# Designing a binder for shikimate kinase, one question at a time

## The target and its site

The target is shikimate kinase from Opitutae, an enzyme that phosphorylates shikimate on the pathway to the aromatic amino acids. The chain used here may be one domain of it.

Target sequence: MILVFLYGAPATGKYTVGRELATLTGFELYHNHLVVDAVLQRHAFGTSGFIAERDAAWRAYFTAAAREPARRLIFTFNPENTVPQGFIDWLFTDLPDTTLHSVALTLDEAILEMRLDTPQRQGFRKLTDLILYRELRDRGTFATPTIPRTDLTLDTGVLDPATAAATIRTHFKLG

The binder is a small protein of 80 residues, built from four helices.

Starting design: MSIAEEQHEKLAKKVGADSLAELQRESAKLYTEFIEKGVSEDDQRAGLIEAFFDFFALRGKEPTKEDIAYFLSFINFLQS

Here is the predicted structure of the unmutated complex.
């Protein structure tokens, strides 16, 4: 299997870049929203049941995919604070016959703060949301698991999604 | 117990576990609609945050900083 592990914080454009890359390469896009509804039927976000069921669904999917030598996947991923380190370590080290390309999408903090600006959030509410976001971040509320290896890092503040996808395709020689 | 599980338990006691689960399922549906319509991630996030604050307002309650942190983590999960 060839697996493109496309990761980054919210608003870095993971899904849009992933879709552009899928179009360029014919790789299958596996996005988290495809599993969300099933897990939320049984478990609330962040509970032990939620984490266990999501982990089992992910492991079953990638285990099955790794048995198919022709399988070509893009996995969009935010390493947010409910994700167990053991899942990430397993994905990077324990899948047989798998080439994993780790791609980080980054965004300058000033651009990220501008992108939190929406028509529905103008005025005092917008300012409060930004101050609250910075306060929560500075307290470590969004502490994330470690990604063991990154093979390519792209700044999506300066690259549009099509250019980012083309750069990934060229860098790893993806069909 | 994880931090997220403790946060869930406190919020569920405040607003009701069934109501919170419904908010999360409705937020996931809203997220799927945003994806299908090509809504930007910034606008998705703003819309999901607005739905969260409206949920509290309709119940005559205010979220704590901890409640907001829990829901922001949920939005971060949806936007994986």
């Amino acid at each position: 299997m060839i697996l493109v592990f496309l990761y980054g914080a919210p608003a870095t454009g993971k899904y849009t870049v992933g879709r552009e890359l899928a179009t360029l390469t014919g790789f299958e896009l596996y996005h988290n929203h495809l599993v969300v509804d099933a897990v939320l039927q049984r478990h609330a976000f962040g509970t032990s049941g939620f984490i266990a069921e999501r982990d089992a669904a992910w492991r079953a999917y990638f285990t099955a995919a790794a048995r198919e030598p022709a399988r070509r996947l893009i996995f969009t991923f935010n390493p947010e604070n409910t994700v167990p380190q053991g899942f990430i370590d397993w994905l990077f080290t324990d899948l047989p016959d798998t080439t994993l390309h780790s791609v980080a999408l980054t965004l300058d903090e000033a651009i990220l703060e501008m992108r939190l600006d929406t028509p529905q959030r103008q005025g005092f509410r917008k300012l409060t949301d930004l101050i609250l976001y910075r306060e929560l971040r500075d307290r470590g509320t969004f502490a994330t698991p470690t990604i063991p290896r990154t093979d390519l890092t792209l700044d999506t503040g300066v690259l549009d999604p099509a250019t980012a996808a083309a750069t990934i395709r060229t860098h790893f020689k993806l069909g | 117990m994880s931090i997220a599980e403790e946060q869930h338990e406190k919020l569920a006691k405040k607003v009701g576990a069934d109501s919170l689960a419904e908010l999360q399922r409705e937020s996931a549906k809203l997220y799927t609609e945003f994806i299908e319509k090509g809504v930007s991630e910034d606008d998705q996030r703003a819309g999901l945050i607005e739905a969260f604050f409206d949920f509290f307002a309709l119940r005559g309650k205010e979220p704590t900083k901890e409640d907001i942190a829990y829901f922001l983590s949920f939005i971060n999960f949806l936007q994986s």

The binder lies across a broad patch of the target. One part is the loop A44 to T47, with F45 exposed at its center. Beside it runs a helix carrying V36, D37 and L40. Further out are arginines R115 and R121, a second helix with L132, E135 and L136, and the stretch N78 to E80.

Structures and outcomes alike are computed, not measured: each effect on binding is a judgment drawn from how a structure prediction model rated the interface. Each step tests one or two edits on the best design so far.

## The F45 loop and the end of helix 4

Step 1

Problem: E5 sits on binder helix 1. Tell me what E5D does to predicted affinity for the target.

Solution: It lowers it, by prediction. E5 packs on target T47 and S48 and hydrogen-bonds to S48's side chain and backbone. D5 keeps T47 and the side-chain bond, but loses the backbone bond. Aspartate has the same charge on a shorter side chain, so reach is the likely problem. The starting design remains the best so far.

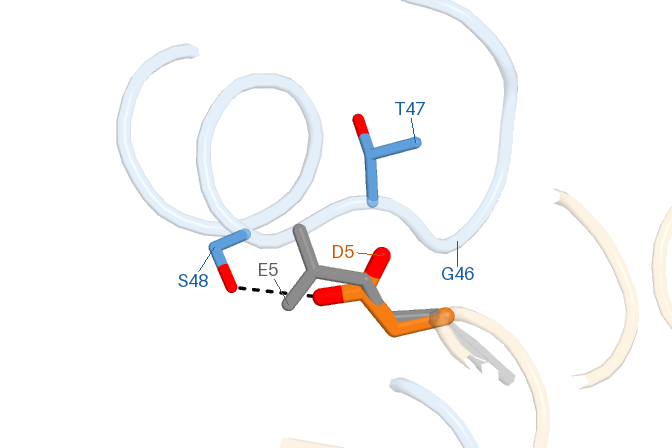
Close-up of E5D with target residues G46, T47 and S48; the old side chain is gray, the new one orange and the target blue. The close-ups each come from a single predicted structure, whose polar contacts are dashed; the text follows the consensus of the predictions, so the two can differ.

Step 2

Problem: Y70 is on helix 4, facing the target's loop. Quick question: does Y70V make the binder bind better, by prediction?

Solution: No, it is predicted to bind worse. Y70 packs on target F45 and hydrogen-bonds to its backbone; V70 has no steady contact with the target. Valine is probably too small to replace the ring, and it has no polar group. E5 also loses its contacts with T47 and S48's side chain. The edit is dropped.

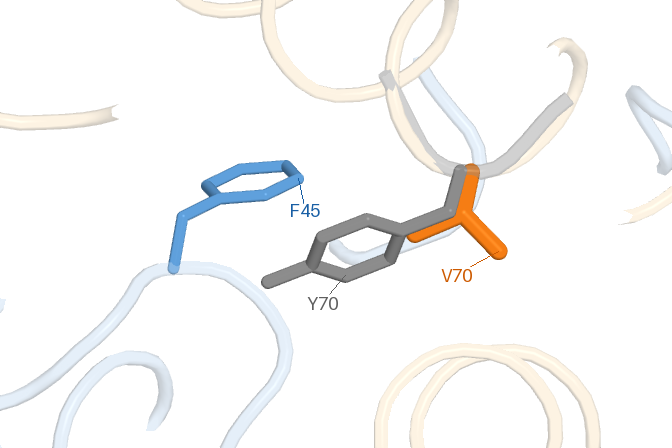
Close-up of Y70V with target residue F45.

Step 3

Problem: S80 is the binder's last residue. Which better describes the predicted S80H variant: a stronger binder than the best design so far, or a weaker one?

Solution: Neither; it is predicted to bind equivalently. S80 packs only on target N78. H80 adds packing on target W58 and F77, plus hydrogen bonds to T76, F77 and N78, while the binder's own F77 loses target E80. More contacts bring no predicted gain, perhaps because a chain end is flexible. The best design so far keeps S80.

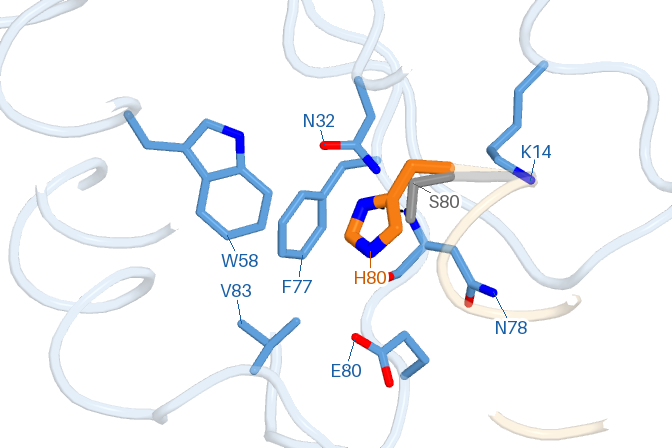
Close-up of S80H with target residues including K14, N32, W58, F77, N78 and E80.

Step 4

Problem: Back to position 70, now with a long, charged side chain. Tell me what Y70R does to predicted affinity.

Solution: It lowers it, and by a large margin in the prediction. Where Y70 packs on target F45 and bonds to its backbone, R70 only grazes F45. A positive charge likely suits this aromatic neighbor less well than a ring does. E5 loses its contacts with T47 and S48 too, despite small gains around L40 and A44. Y70 stays.

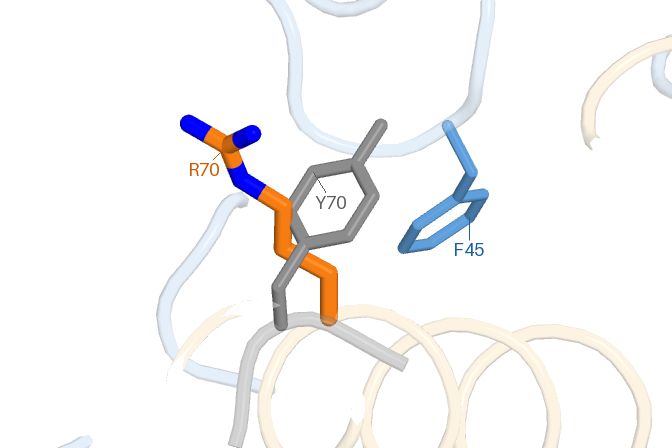
Close-up of Y70R with target residue F45.

Step 5

Problem: Two edits come together: I35V on helix 2 and Y70F on helix 4. Quick question: does the pair improve predicted binding?

Solution: No, predicted binding stays about the same. F70 packs on target F45 and G46 but gives up the hydrogen bond to F45's backbone. V35 still packs on Y15, as I35 does. Keeping a ring at 70 may be what preserves binding, though the pair can't separate the two effects. Neither edit is carried forward.

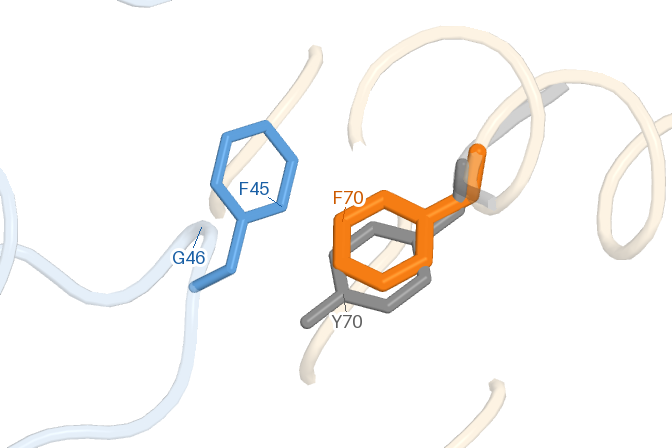
Close-up of Y70F with target residues F45 and G46.

## Helices 2 and 3

Step 6

Problem: R25I on helix 2 is paired with D42N on helix 3. Which better describes the predicted variant: a stronger binder than the best design so far, or a weaker one?

Solution: Neither; the two are predicted to be equivalent. R25 packs on target L40 and Q41, and I25 keeps only L40. D42 packs on R115; N42 does too, and adds a hydrogen bond to R115's backbone. A small loss and a small gain may cancel, but the pair can't show that. The best design so far is unchanged.

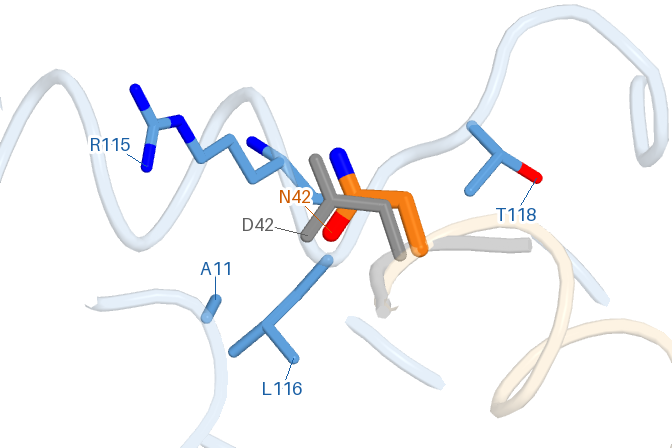
Close-up of D42N with target residues A11, R115, L116 and T118.

Step 7

Problem: Two larger side chains arrive at once: A28M on helix 2 and R45W on helix 3. Tell me what they do to predicted affinity.

Solution: They lower it, by prediction. M28 packs on target H33, V36, D37 and L40, which A28 only brushes, and W45 packs on P10. Yet L72 loses F142 and S73 loses its hydrogen bond to N81. The added bulk may disturb the fit elsewhere; which edit is at fault is unknown. Both are dropped.

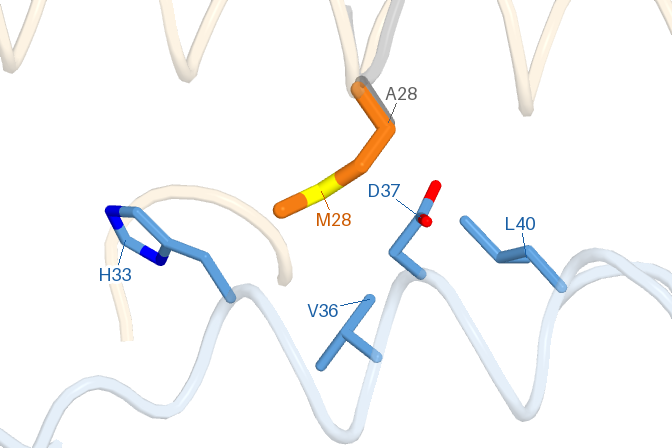
Close-up of A28M with target residues H33, V36, D37 and L40.

## From helix 1 to the far end of helix 4

Step 8

Problem: H8 sits on helix 1, one turn along from E5. Quick question: does H8Y make the binder bind better, by prediction?

Solution: Yes, predicted binding goes up. Y8 packs on target A44 and T47, just as H8 does, and A46 newly packs on R121. Tyrosine's larger ring may fill the space better, but the listed contacts barely explain the gain. H8Y is carried forward.

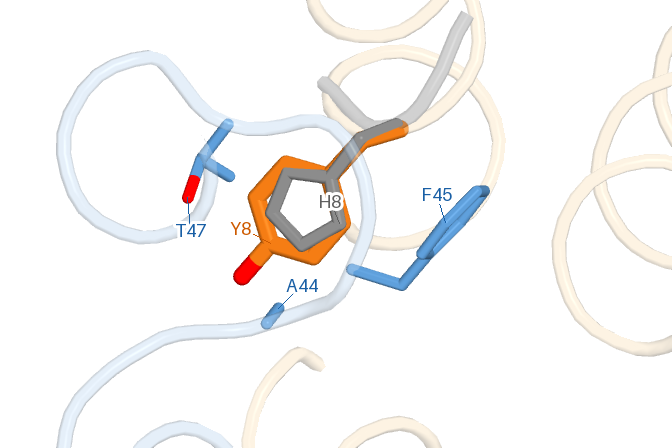
Close-up of H8Y with target residues A44, F45 and T47.

Step 9

Problem: R45S on helix 3 joins Q79E near the end of helix 4. Which better describes the predicted variant: a stronger binder than the best design so far, or a weaker one?

Solution: A weaker one, by prediction. Q79 packs on target P10, and its backbone hydrogen-bonds to K14; E79 has only faint contact with either. Position 45 touches little before or after. The lost hold at 79 may matter, since a negative charge near K14 should not itself be unwelcome. The best design so far keeps R45 and Q79.

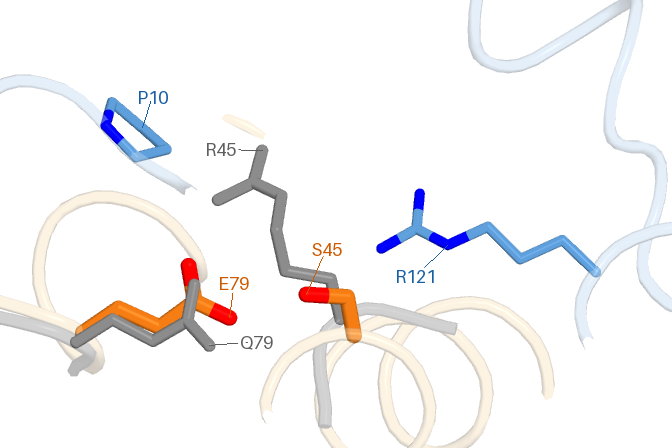
Close-up of Q79E and R45S with target residues P10 and R121.

Step 10

Problem: Position 70 returns, this time with a small polar side chain. Tell me what Y70N does to predicted affinity.

Solution: It lowers it, and the predicted drop is large. The model can't place this variant against the target with confidence, so no new contacts can be read. Asparagine is polar but has no ring to set against F45, which may be the trouble. Y70 stays.

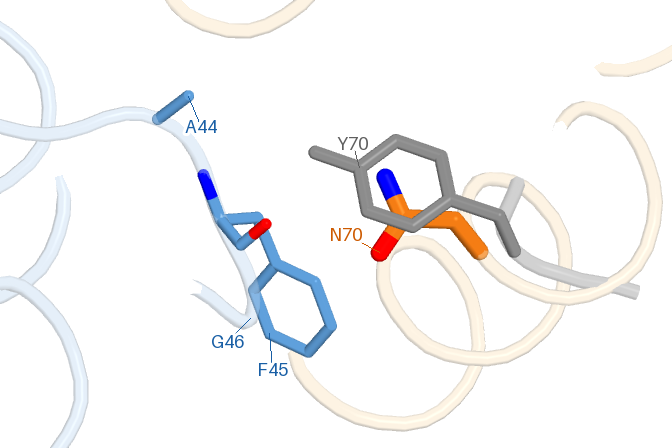
Close-up of Y70N with target residues A44, F45 and G46.

Step 11

Problem: What about a long, greasy side chain without a ring? Quick question: does Y70M improve predicted binding?

Solution: No, the variant is predicted to bind worse. M70 still packs on target F45 but lacks the hydrogen bond to its backbone. E5 loses T47 and K65 loses its packing on E135, although Y8 gains G46. Greasy contact alone seems not to be enough here. The edit is dropped.

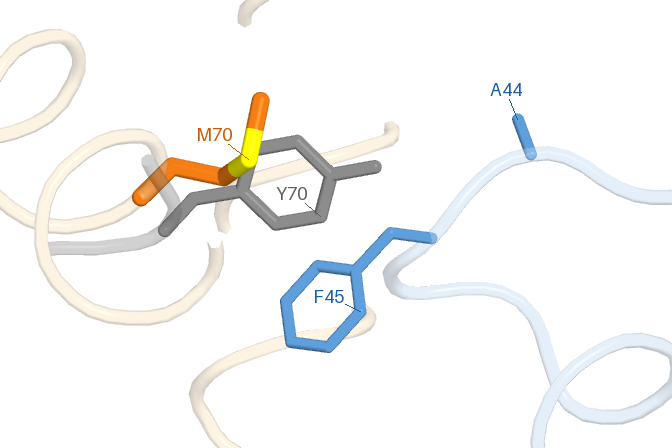
Close-up of Y70M with target residues A44 and F45.

## The outer contacts

Step 12

Problem: R25 on helix 2 is edited alone. Which better describes the predicted R25Y variant: a stronger binder than the best design so far, or a weaker one?

Solution: A weaker one, by prediction. R25 packs on target L40, while Y25 merely skims D37 and Q41. The stiff ring perhaps cannot settle on L40 as a flexible chain can. R25 is kept.

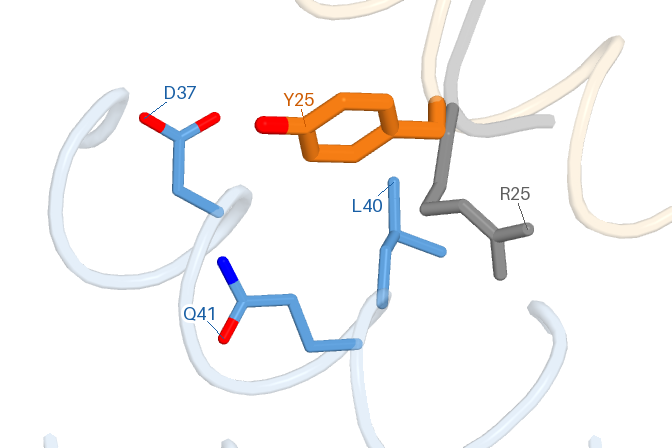
Close-up of R25Y with target residues D37, L40 and Q41.

Step 13

Problem: A46W on helix 3 comes with L72E on helix 4. Tell me what the pair does to predicted affinity.

Solution: It lowers it, by prediction. W46 packs on target L116, R121 and Y133, where A46 has only R121. E72 trades L72's packing on F142 for L136 and a hydrogen bond to R137's backbone. Losing a greasy contact to a charged residue may cost more than the tryptophan earns, but the edits aren't separated. Both are dropped.

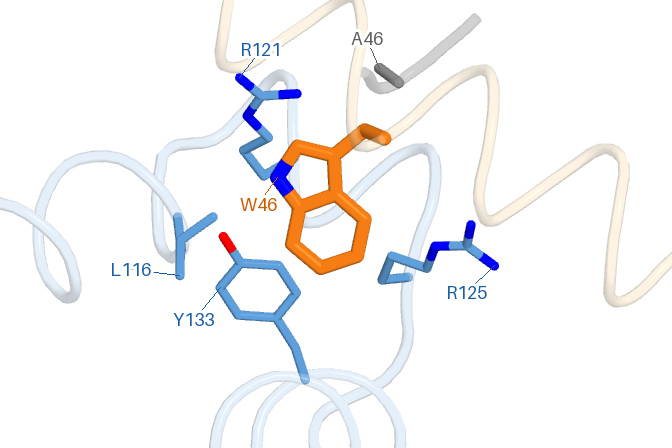
Close-up of A46W with target residues L116, R121, R125 and Y133.

Step 14

Problem: A46D on helix 3 is tried with Q79F on helix 4. Quick question: does this pair make the binder bind better, by prediction?

Solution: No, it is predicted to bind worse. D46 forms a salt bridge with target R121. F79 keeps the backbone hydrogen bond to K14 but loses its packing on P10. That loss may outweigh the new charge pair, though the combination can't prove it. The best design so far stands.

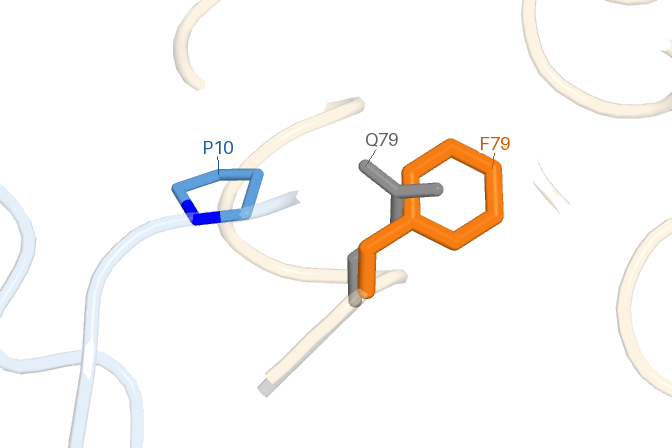
Close-up of Q79F with target residue P10.

## Position 77 and its neighbors

Step 15

Problem: F77 is on helix 4, facing the target. The edit F77D swaps its ring for a short acid. Which better describes the predicted variant: a stronger binder than the best design so far, or a weaker one?

Solution: A stronger binder, by prediction. F77 packs on target V36, F45, F50, R54 and E80. D77 loses V36 and F50 but gains a salt bridge with R54, which may help, even with E80's like charge close by. The binder also shifts in its predicted pose, so the contacts explain the result only partly. F77D is carried forward.

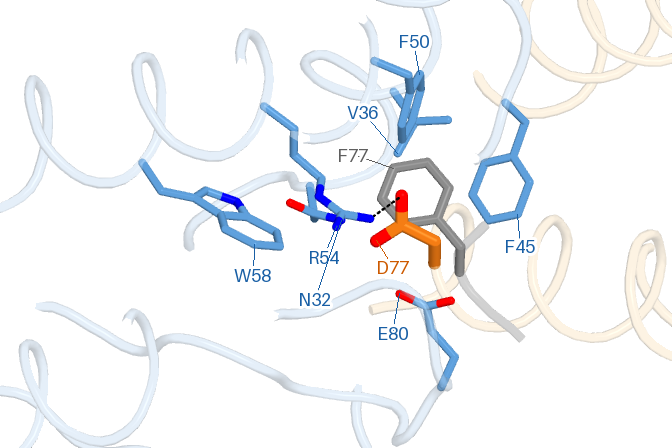
Close-up of F77D with target residues including N32, V36, F45, F50, R54 and E80.

Step 16

Problem: From that aspartate, D77W arrives with I75V, also on helix 4. Tell me what the pair does to predicted affinity.

Solution: It raises it, by prediction. W77 gives up the salt bridge with R54 but packs on V36, V39, L40, F45, F50, R54 and E80. Its backbone keeps the hydrogen bond to N32. Position 75 has no steady target contact before or after. The large aromatic surface probably helps, though the pose shifts again and I75V isn't tested alone. Both edits are carried forward.

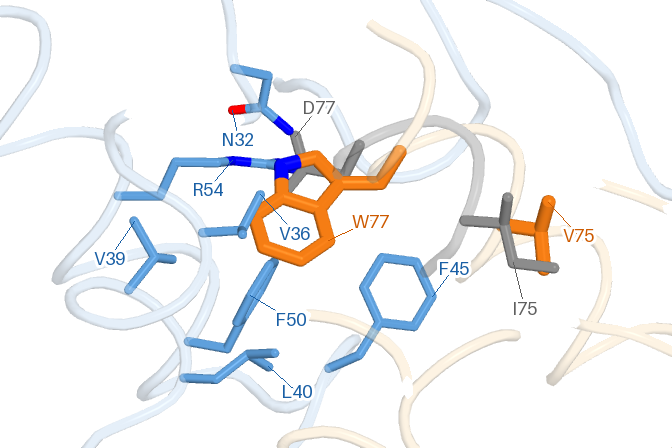
Close-up of D77W and I75V with target residues N32, V36, V39, L40, F45, F50 and R54.

## The final design and what this target wants

The overall best design carries H8Y, I75V and F77W relative to the start, and is predicted to bind far better than it.

Final design: MSIAEEQYEKLAKKVGADSLAELQRESAKLYTEFIEKGVSEDDQRAGLIEAFFDFFALRGKEPTKEDIAYFLSFVNWLQS

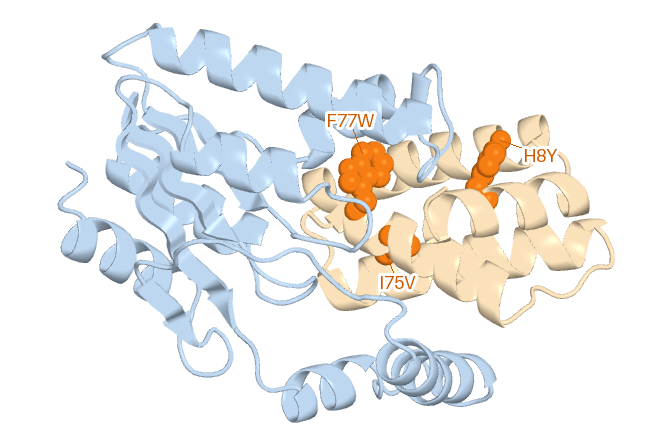
The whole final complex, with the target pale blue, the binder pale orange and the side chains that differ from the start shown as orange spheres.

The predictions favor an aromatic residue at binder position 70, against target F45. Valine and methionine do worse there, and arginine and asparagine far worse. Phenylalanine holds level, though only alongside I35V.

At position 77, tryptophan spans the greasy surface from V36 to F50 and gives the best prediction, alongside I75V. Aspartate also outranks phenylalanine there, so greasiness is not the whole story.

On helix 1, the predictions favor tyrosine over histidine at 8, and glutamate over the shorter aspartate at 5, where it reaches S48. At 25, arginine is preferred to tyrosine; isoleucine looks tolerable, but was tried only with D42N.

Some advice is more tentative, because edits came together. Keeping glutamine at 79, near P10 and K14, and leucine at 72, against F142, looks prudent. Added bulk at 28, 45 or 46 brings new contacts without a predicted gain in the pairs tried. The salt bridges from K65 to E135 and from D43 to R121 appear in the final model, but no edit tests them.

What to avoid, then, is losing the ring at 70, shortening the acid at 5, or counting contacts as if each new one must help.